# Editing a minibinder against a nuclear transport factor 2 family protein

A tryptophan in a loop, the only one at the site, stood beside a set of strands bearing both hydrophobic and charged side chains. This surface belonged to the target, a nuclear transport factor 2 family protein from Actinomycetota, and the binder was a helical design of 64 residues.

Target sequence: MGLRSLIESYNEAWNRQDLDAVASMHTDDIVFHNWTAGERVEGAGAVRAHIGRIFENWPTLRFTGRSLRIGDDFVVSEWTAHATRDGQSVEWDGIDVFPIRNGKIARKDVYSSSHAPRTDRSPRA

Starting binder: SVEEYEREYLEQGGATSPLGRRLYPAYQILETLAGFPERAELRRTIEEYRAEVLRAIAEARRRR

A model of the two together, with the target as the first chain:
């Protein structure tokens, strides 16, 4: 199975909120790191639990893919997230970087536009 | 110019437009990758993405 098909299946599983399918595509030592939120979780069990909480907290969360860029051992996935919370629609943009090892996802590194624009002059997000 | 837009974007603290919002993650990734020089292919991939978005911004500004 190619890297494009792997990530397409992974993203479809997220959109179904199919936790077993999502977790089945992870390495045992996966790292899930949301760099924008400053959240980092290590290990297949802990990552599975963390994603389960995301689905519980965001039952309407869905992603629309904008682009996939395929490297030798990584995929860059650009997306828009859609959700409703308390009756209000919310959207944000982001990029996932997926290092791949032995046909499974070794890391999910998330970078998103969900934070307010910074007002300082630093280039750091 | 592209360089002028990039400077204004950084000085204003990021995304104020749909295209600008696409740049924010790219800059975050590139900042992160500064600590991982061995990830050269990934860095080039993100740099190409950023360049594509910047070109789209320049084109949109010319069309007014």
């Amino acid at each position: 199975m190619g890297l494009r098909s792997l990530i397409e299946s992974y993203n479809e599983a997220w959109n179904r909120q199919d936790l077993d399918a999502v977790a089945s595509m992870h390495t045992d030592d996966i790292v899930f790191h949301n760099w924008t939120a400053g959240e980092r979780v290590e290990g297949a069990g802990a990552v599975r639990a963390h994603i389960g909480r995301i689905f519980e907290n965001w039952p309407t969360l869905r992603f629309t893919g904008r682009s996939l860029r395929i490297g030798d051992d990584f995929v860059v996935s650009e997306w828009t997230a859609h959700a409703t919370r308390d009756g209000q629609s919310v959207e944000w943009d982001g990029i996932d970087v997926f290092p791949i090892r032995n046909g499974k996802i070794a890391r999910k590194d998330v970078y998103s536009s969900s934070h307010a624009p910074r007002t300082d002059r630093s280039p750091r997000a | 110019s592209v360089e002028e837009y990039e400077r204004e974007y950084l000085e204003q603290g990021g995304a104020t437009s749909p295209l600008g919002r696409r740049l924010y993650p790219a800059y975050q990734i590139l900042e992160t990758l500064a600590g991982f020089p061995e990830r050269a292919e990934l860095r080039r991939t993100i740099e190409e993405y950023r360049a594509e978005v910047l070109r789209a911004i320049a084109e949109a500004r010319r069309r007014r």

The binder's second helix lay across target W35, I95 and Y111, and its third ran over target R69, F74, V76 and E78. All structures and changes in binding described here were computed, and none was measured. Each variant was made from, and compared with, the best design so far, called the baseline.

## E31M and Y49H

With E31M and Y49H, predicted binding was much weaker. Binder Y49, in helix 3, had rested against target R69, E78 and I95 and hydrogen-bonded to E78, while binder E31 had no lasting contact. The variant could not be placed reliably. The shorter histidine may have failed to reach E78, although neither edit was tested alone.

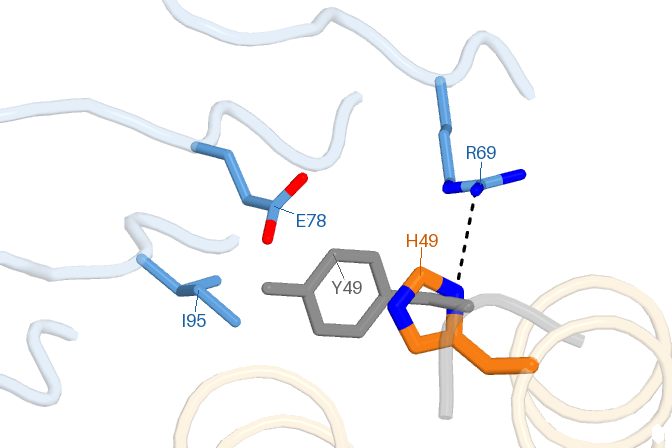
Y49H beside target R69, E78 and I95, with the old side chain in gray, the new one in orange and target residues in blue. The close-ups each come from a single predicted structure, whose polar contacts are dashed; the description keeps to bonds found in a majority of the models.

## Q28I and E41M

Combining Q28I with E41M was predicted to impair binding severely. Binder Q28 had hydrogen-bonded to target T36 and touched Y111. Binder E41 had fitted against target G71, D72 and F74, with a hydrogen bond to the D72 backbone. No dependable bound structure emerged, but two nonpolar replacements would be poorly suited to keeping those bonds.

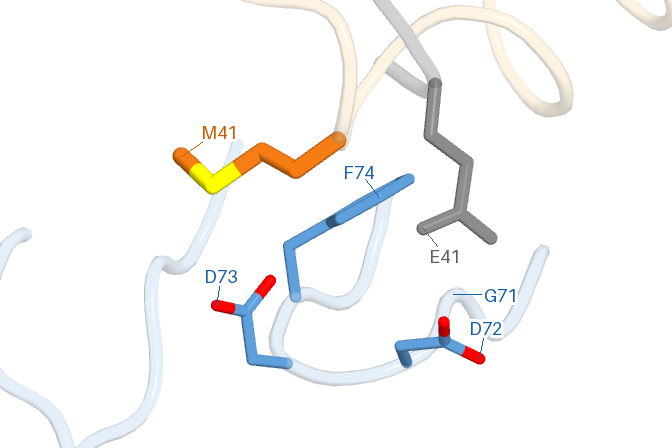
E41M, overlaid on the baseline's pose, with target G71, D72, D73 and F74.

## P25I and Q28V

The variant carrying P25I and Q28V, both in helix 2, was expected to be a much stronger binder. Binder P25 had touched target I95, Y111 and S112; in a shifted pose, I25 covered D93, G94, I95, S112 and S113. Binder V28 kept the contact with target Y111 but gave up the hydrogen bond to T36. Binder Y9 and Y24 also reached target P117.

Isoleucine plausibly filled the space over the target's strands better than proline, and it can donate a helical backbone hydrogen bond, though its share of the gain was not isolated. Both edits entered the baseline.

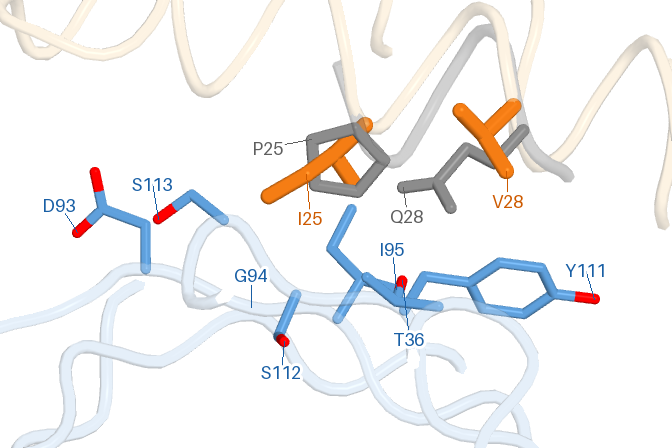
P25I and Q28V with target T36, D93, G94, I95, Y111, S112 and S113.

## Y9V and E41A

The predicted effect of Y9V with E41A was strongly negative. In helix 1, binder V9 lost the tyrosine's contact with target P117. Binder A41 retained only target F74, losing G71 and the bond to D72. The pose moved, and binder V28 left target Y111. Shortening both side chains may have loosened two separate anchors.

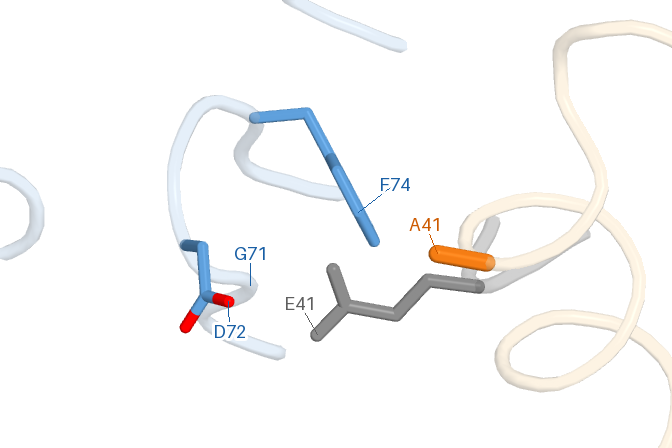
E41A with target G71, D72 and F74.

## E6A and R21I

After E6A and R21I, the design was predicted to bind far worse. Binder E6 had touched target R124, and binder R21 had formed a salt bridge with target D93 while lying against S113. Isoleucine could not supply that charge pairing, a possible cause, but the variant's position was too uncertain to reveal new contacts.

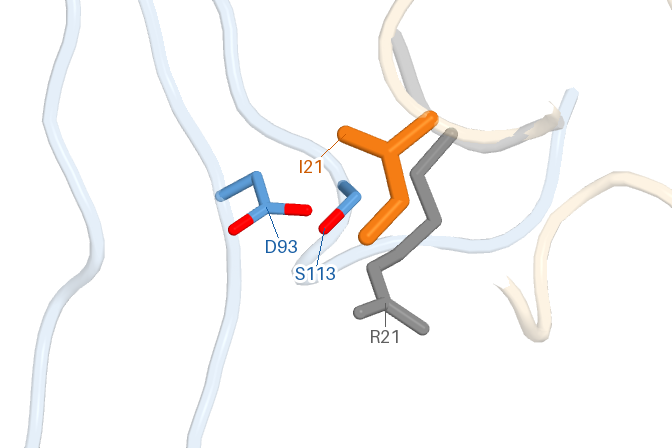
R21I, superimposed on the baseline's pose, with target D93 and S113.

## Y9F and P18R

Y9F and P18R left predicted binding about the same. Binder P18 had only grazed target D93, whereas R18 formed a salt bridge with it and a hydrogen bond to T80 in an altered pose. However, the arginine also approached the positive target R66, and binder position 9 lost target P117. These gains and costs may have cancelled, and neither edit was kept.

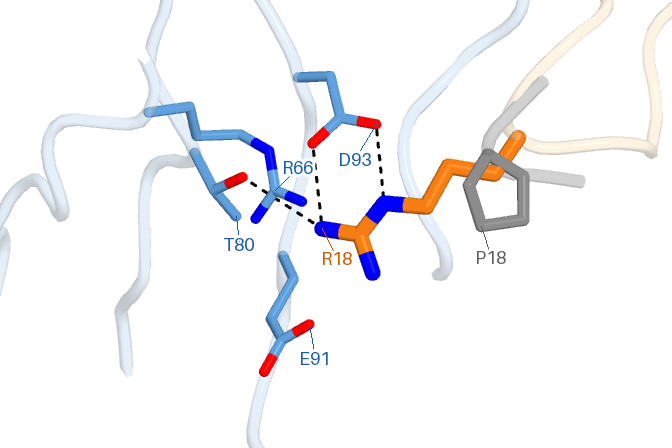
P18R with target R66, T80, E91 and D93.

## I29L and Y49M

Predicted binding became far weaker with I29L and Y49M. Binder I29 had spanned target I95 and Y111, but leucine reached only I95 as the pose changed. Binder M49 lay against target R69 and V76, without the tyrosine's I95 contact or hydrogen bond to E78. Hydrophobic character alone was apparently not enough at one or both positions.

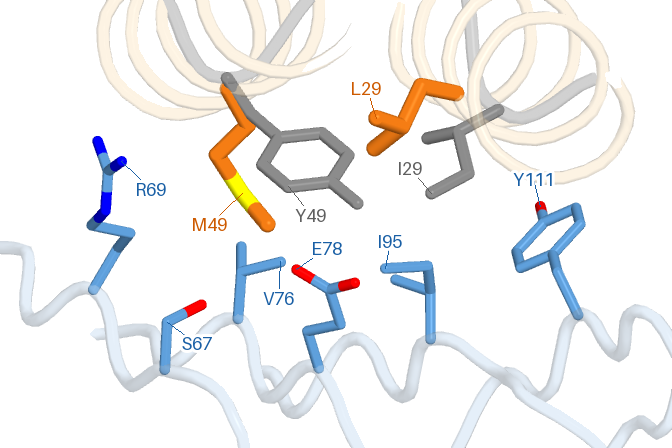
Y49M and I29L with target S67, R69, V76, E78, I95 and Y111.

## E6P and E41S

The pair E6P and E41S was predicted to impair binding. Binder P6 lost the glutamate's contact with target R124, and nearby Y9 left target P117. Binder S41 merely brushed target F74. Serine was probably too short to reach the D72 backbone as glutamate had, and proline may have disturbed helix 1.

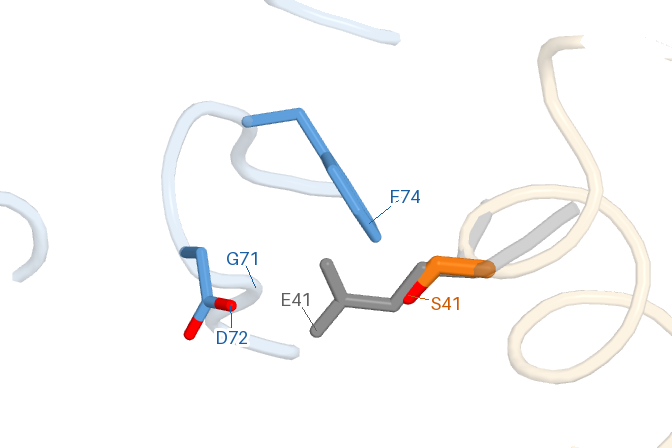
E41S with target G71, D72 and F74.

## Y24W and Y49K

A much weaker binder was expected from Y24W and Y49K. Binder Y24 had leaned on target P117, and binder Y49 had bridged target R69, E78 and I95. Modelling gave no trustworthy arrangement for the variant. Lysine could in principle pair with E78, but it lacked the ring and might have been repelled by R69; the tryptophan's part was unknown.

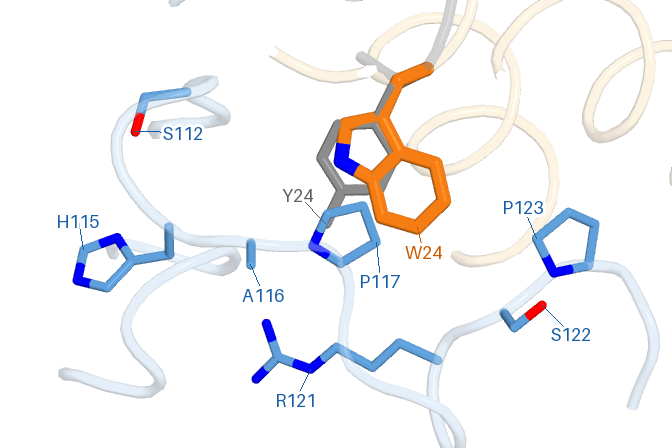
Y24W, overlaid on the baseline's pose, with target S112, H115, A116, P117 and R121 to P123.

## R22F and E31A

Together, R22F and E31A had a large negative predicted effect. Binder R22 had formed a salt bridge with target E78 despite sitting near the like-charged R66, and binder E31 had no stable partner on the target. Losing the bridge offered one explanation, though the variant's binding mode remained unresolved.

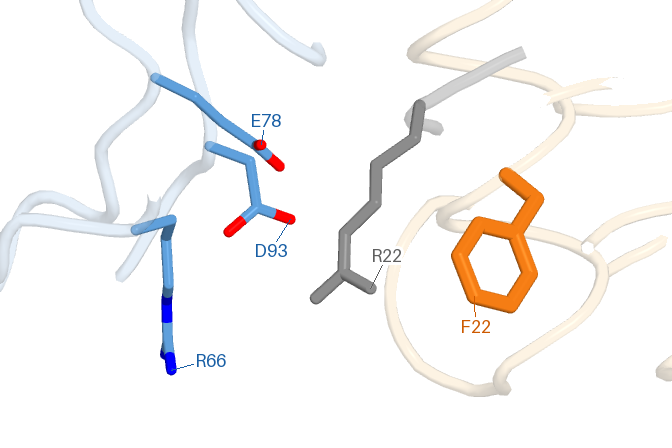
R22F with target R66, E78 and D93.

## E31T and T32D

The neighbouring edits E31T and T32D gave a design predicted to bind much worse. Of the two original binder residues, only T32 had steadily touched the target, at W35. The new contacts could not be established, but pressing a charged aspartate against that aromatic surface could have carried a cost in lost hydration.

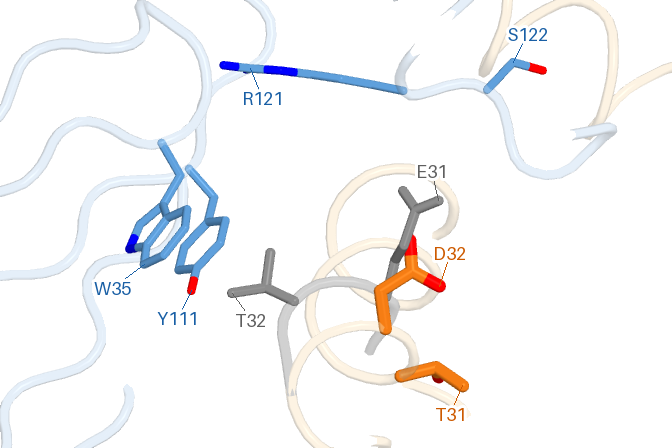
T32D and E31T, superimposed on the baseline's pose, with target W35, Y111, R121 and S122.

## V28F and G35P

V28F with G35P was predicted to improve binding. Binder V28 had touched only target Y111, while F28 reached W35, T36, Y111 and R118. The pose adjusted, and binder T32 gained both contact and a hydrogen bond with target Y111.

The larger ring seemed to suit this partly aromatic patch. Binder position 35, in a loop, made no persistent target contact before or after, although proline might have helped by stiffening the loop. Both edits were carried into the baseline.

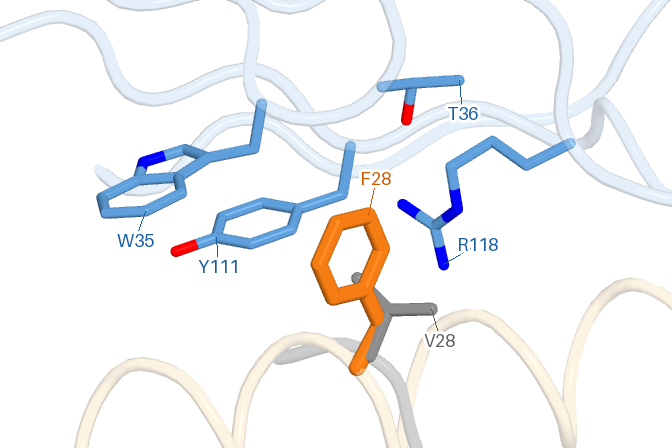
V28F with target W35, T36, Y111 and R118.

## R22A and E52Q

For R22A plus E52Q, predicted binding was far weaker. Binder E52 had formed a salt bridge with target R69, which neutral glutamine could not reproduce. Binder R22 sat near target R66 and no longer bridged to E78 in this baseline, so its contacts suggested no cost to removing it. The variant had no reliable placement to clarify the cause.

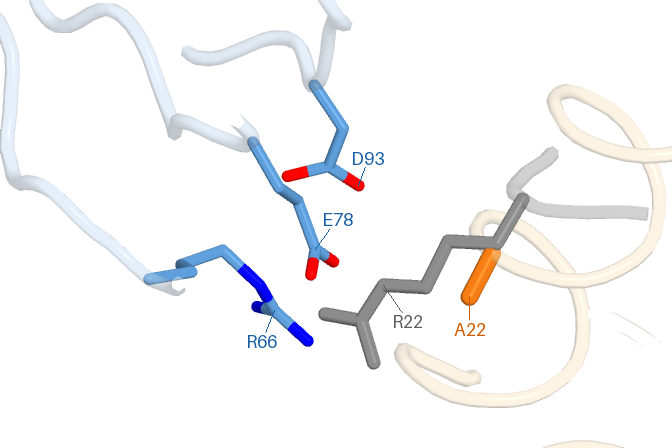
R22A with target R66, E78 and D93.

## Y5L and E41H

Introducing Y5L and E41H was predicted to impair binding greatly. Binder Y5 had made only glancing contact with target H115, whereas binder E41 had held target G71, D72 and F74. The complex could not be modelled with confidence; histidine may have been unable to reproduce the bond to the D72 backbone.

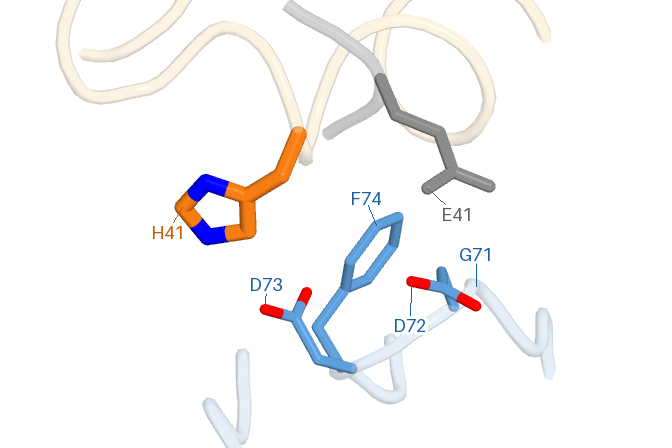
E41H, overlaid on the baseline's pose, with target G71, D72, D73 and F74.

## I25V and E41D

The I25V and E41D variant was expected to be a far weaker binder. The pose shifted, and binder V25 kept only target I95 from the isoleucine's broad footprint. Binder D41 still touched target F74 but lost the D72 backbone bond and sat near the negative D73. Each side chain was just one carbon smaller, suggesting that reach mattered at one or both sites.

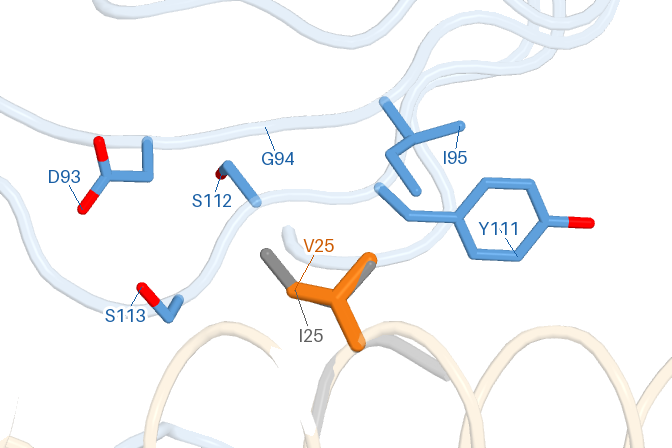
I25V with target D93, G94, I95, Y111, S112 and S113.

## R21H and I25A

With R21H and I25A, the predicted effect was negative. As the binder repositioned, its A25 only skimmed target I95, while its H21 added target D93 and S112 to the arginine's S113 contact. Histidine may have partly covered the surface that isoleucine vacated. The baseline stayed unchanged.

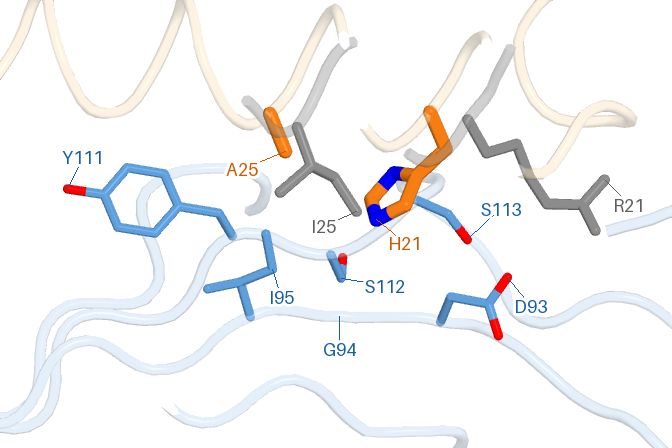
R21H and I25A with target D93, G94, I95, Y111, S112 and S113.

## The final design: P25I, Q28F and G35P

The best design carried P25I, G35P and Q28F, the last reached by way of valine. It was predicted to bind far better than the start, with a confidently modelled interface.

Final binder: SVEEYEREYLEQGGATSPLGRRLYIAYFILETLAPFPERAELRRTIEEYRAEVLRAIAEARRRR

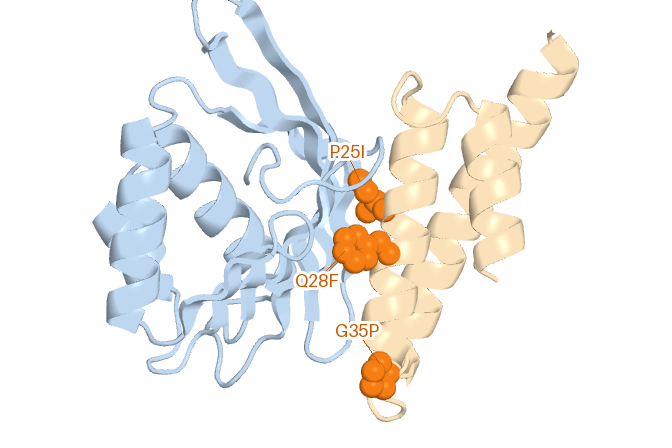
The whole final complex, with the target in pale blue, the binder in pale orange and side chains that differ from the start as orange spheres.

## What this target wanted from a binder

On binder helix 2, the predictions favored large hydrophobic side chains: isoleucine at 25 over target D93 to I95, S112 and S113, and phenylalanine at 28 against target W35, T36, Y111 and R118. Binder I29 and T32 completed the cover of target Y111, and proline was compatible with the following loop.

On helix 3, they favored keeping glutamate at 41 for the target's D72 backbone, tyrosine at 49 for target E78 and glutamate at 52 for target R69. Binder L42, T45 and I46 covered target F74, V76 and V97 but were never varied.

Because edits came in pairs, each preference remained an inference. The predictions argued against shrinking binder I25, replacing E41 or Y49, putting a negative charge at 32, or removing the charge at 21, 22 or 52. Even conservative swaps accompanied large predicted losses, so side-chain length and shape appeared to matter alongside chemical class.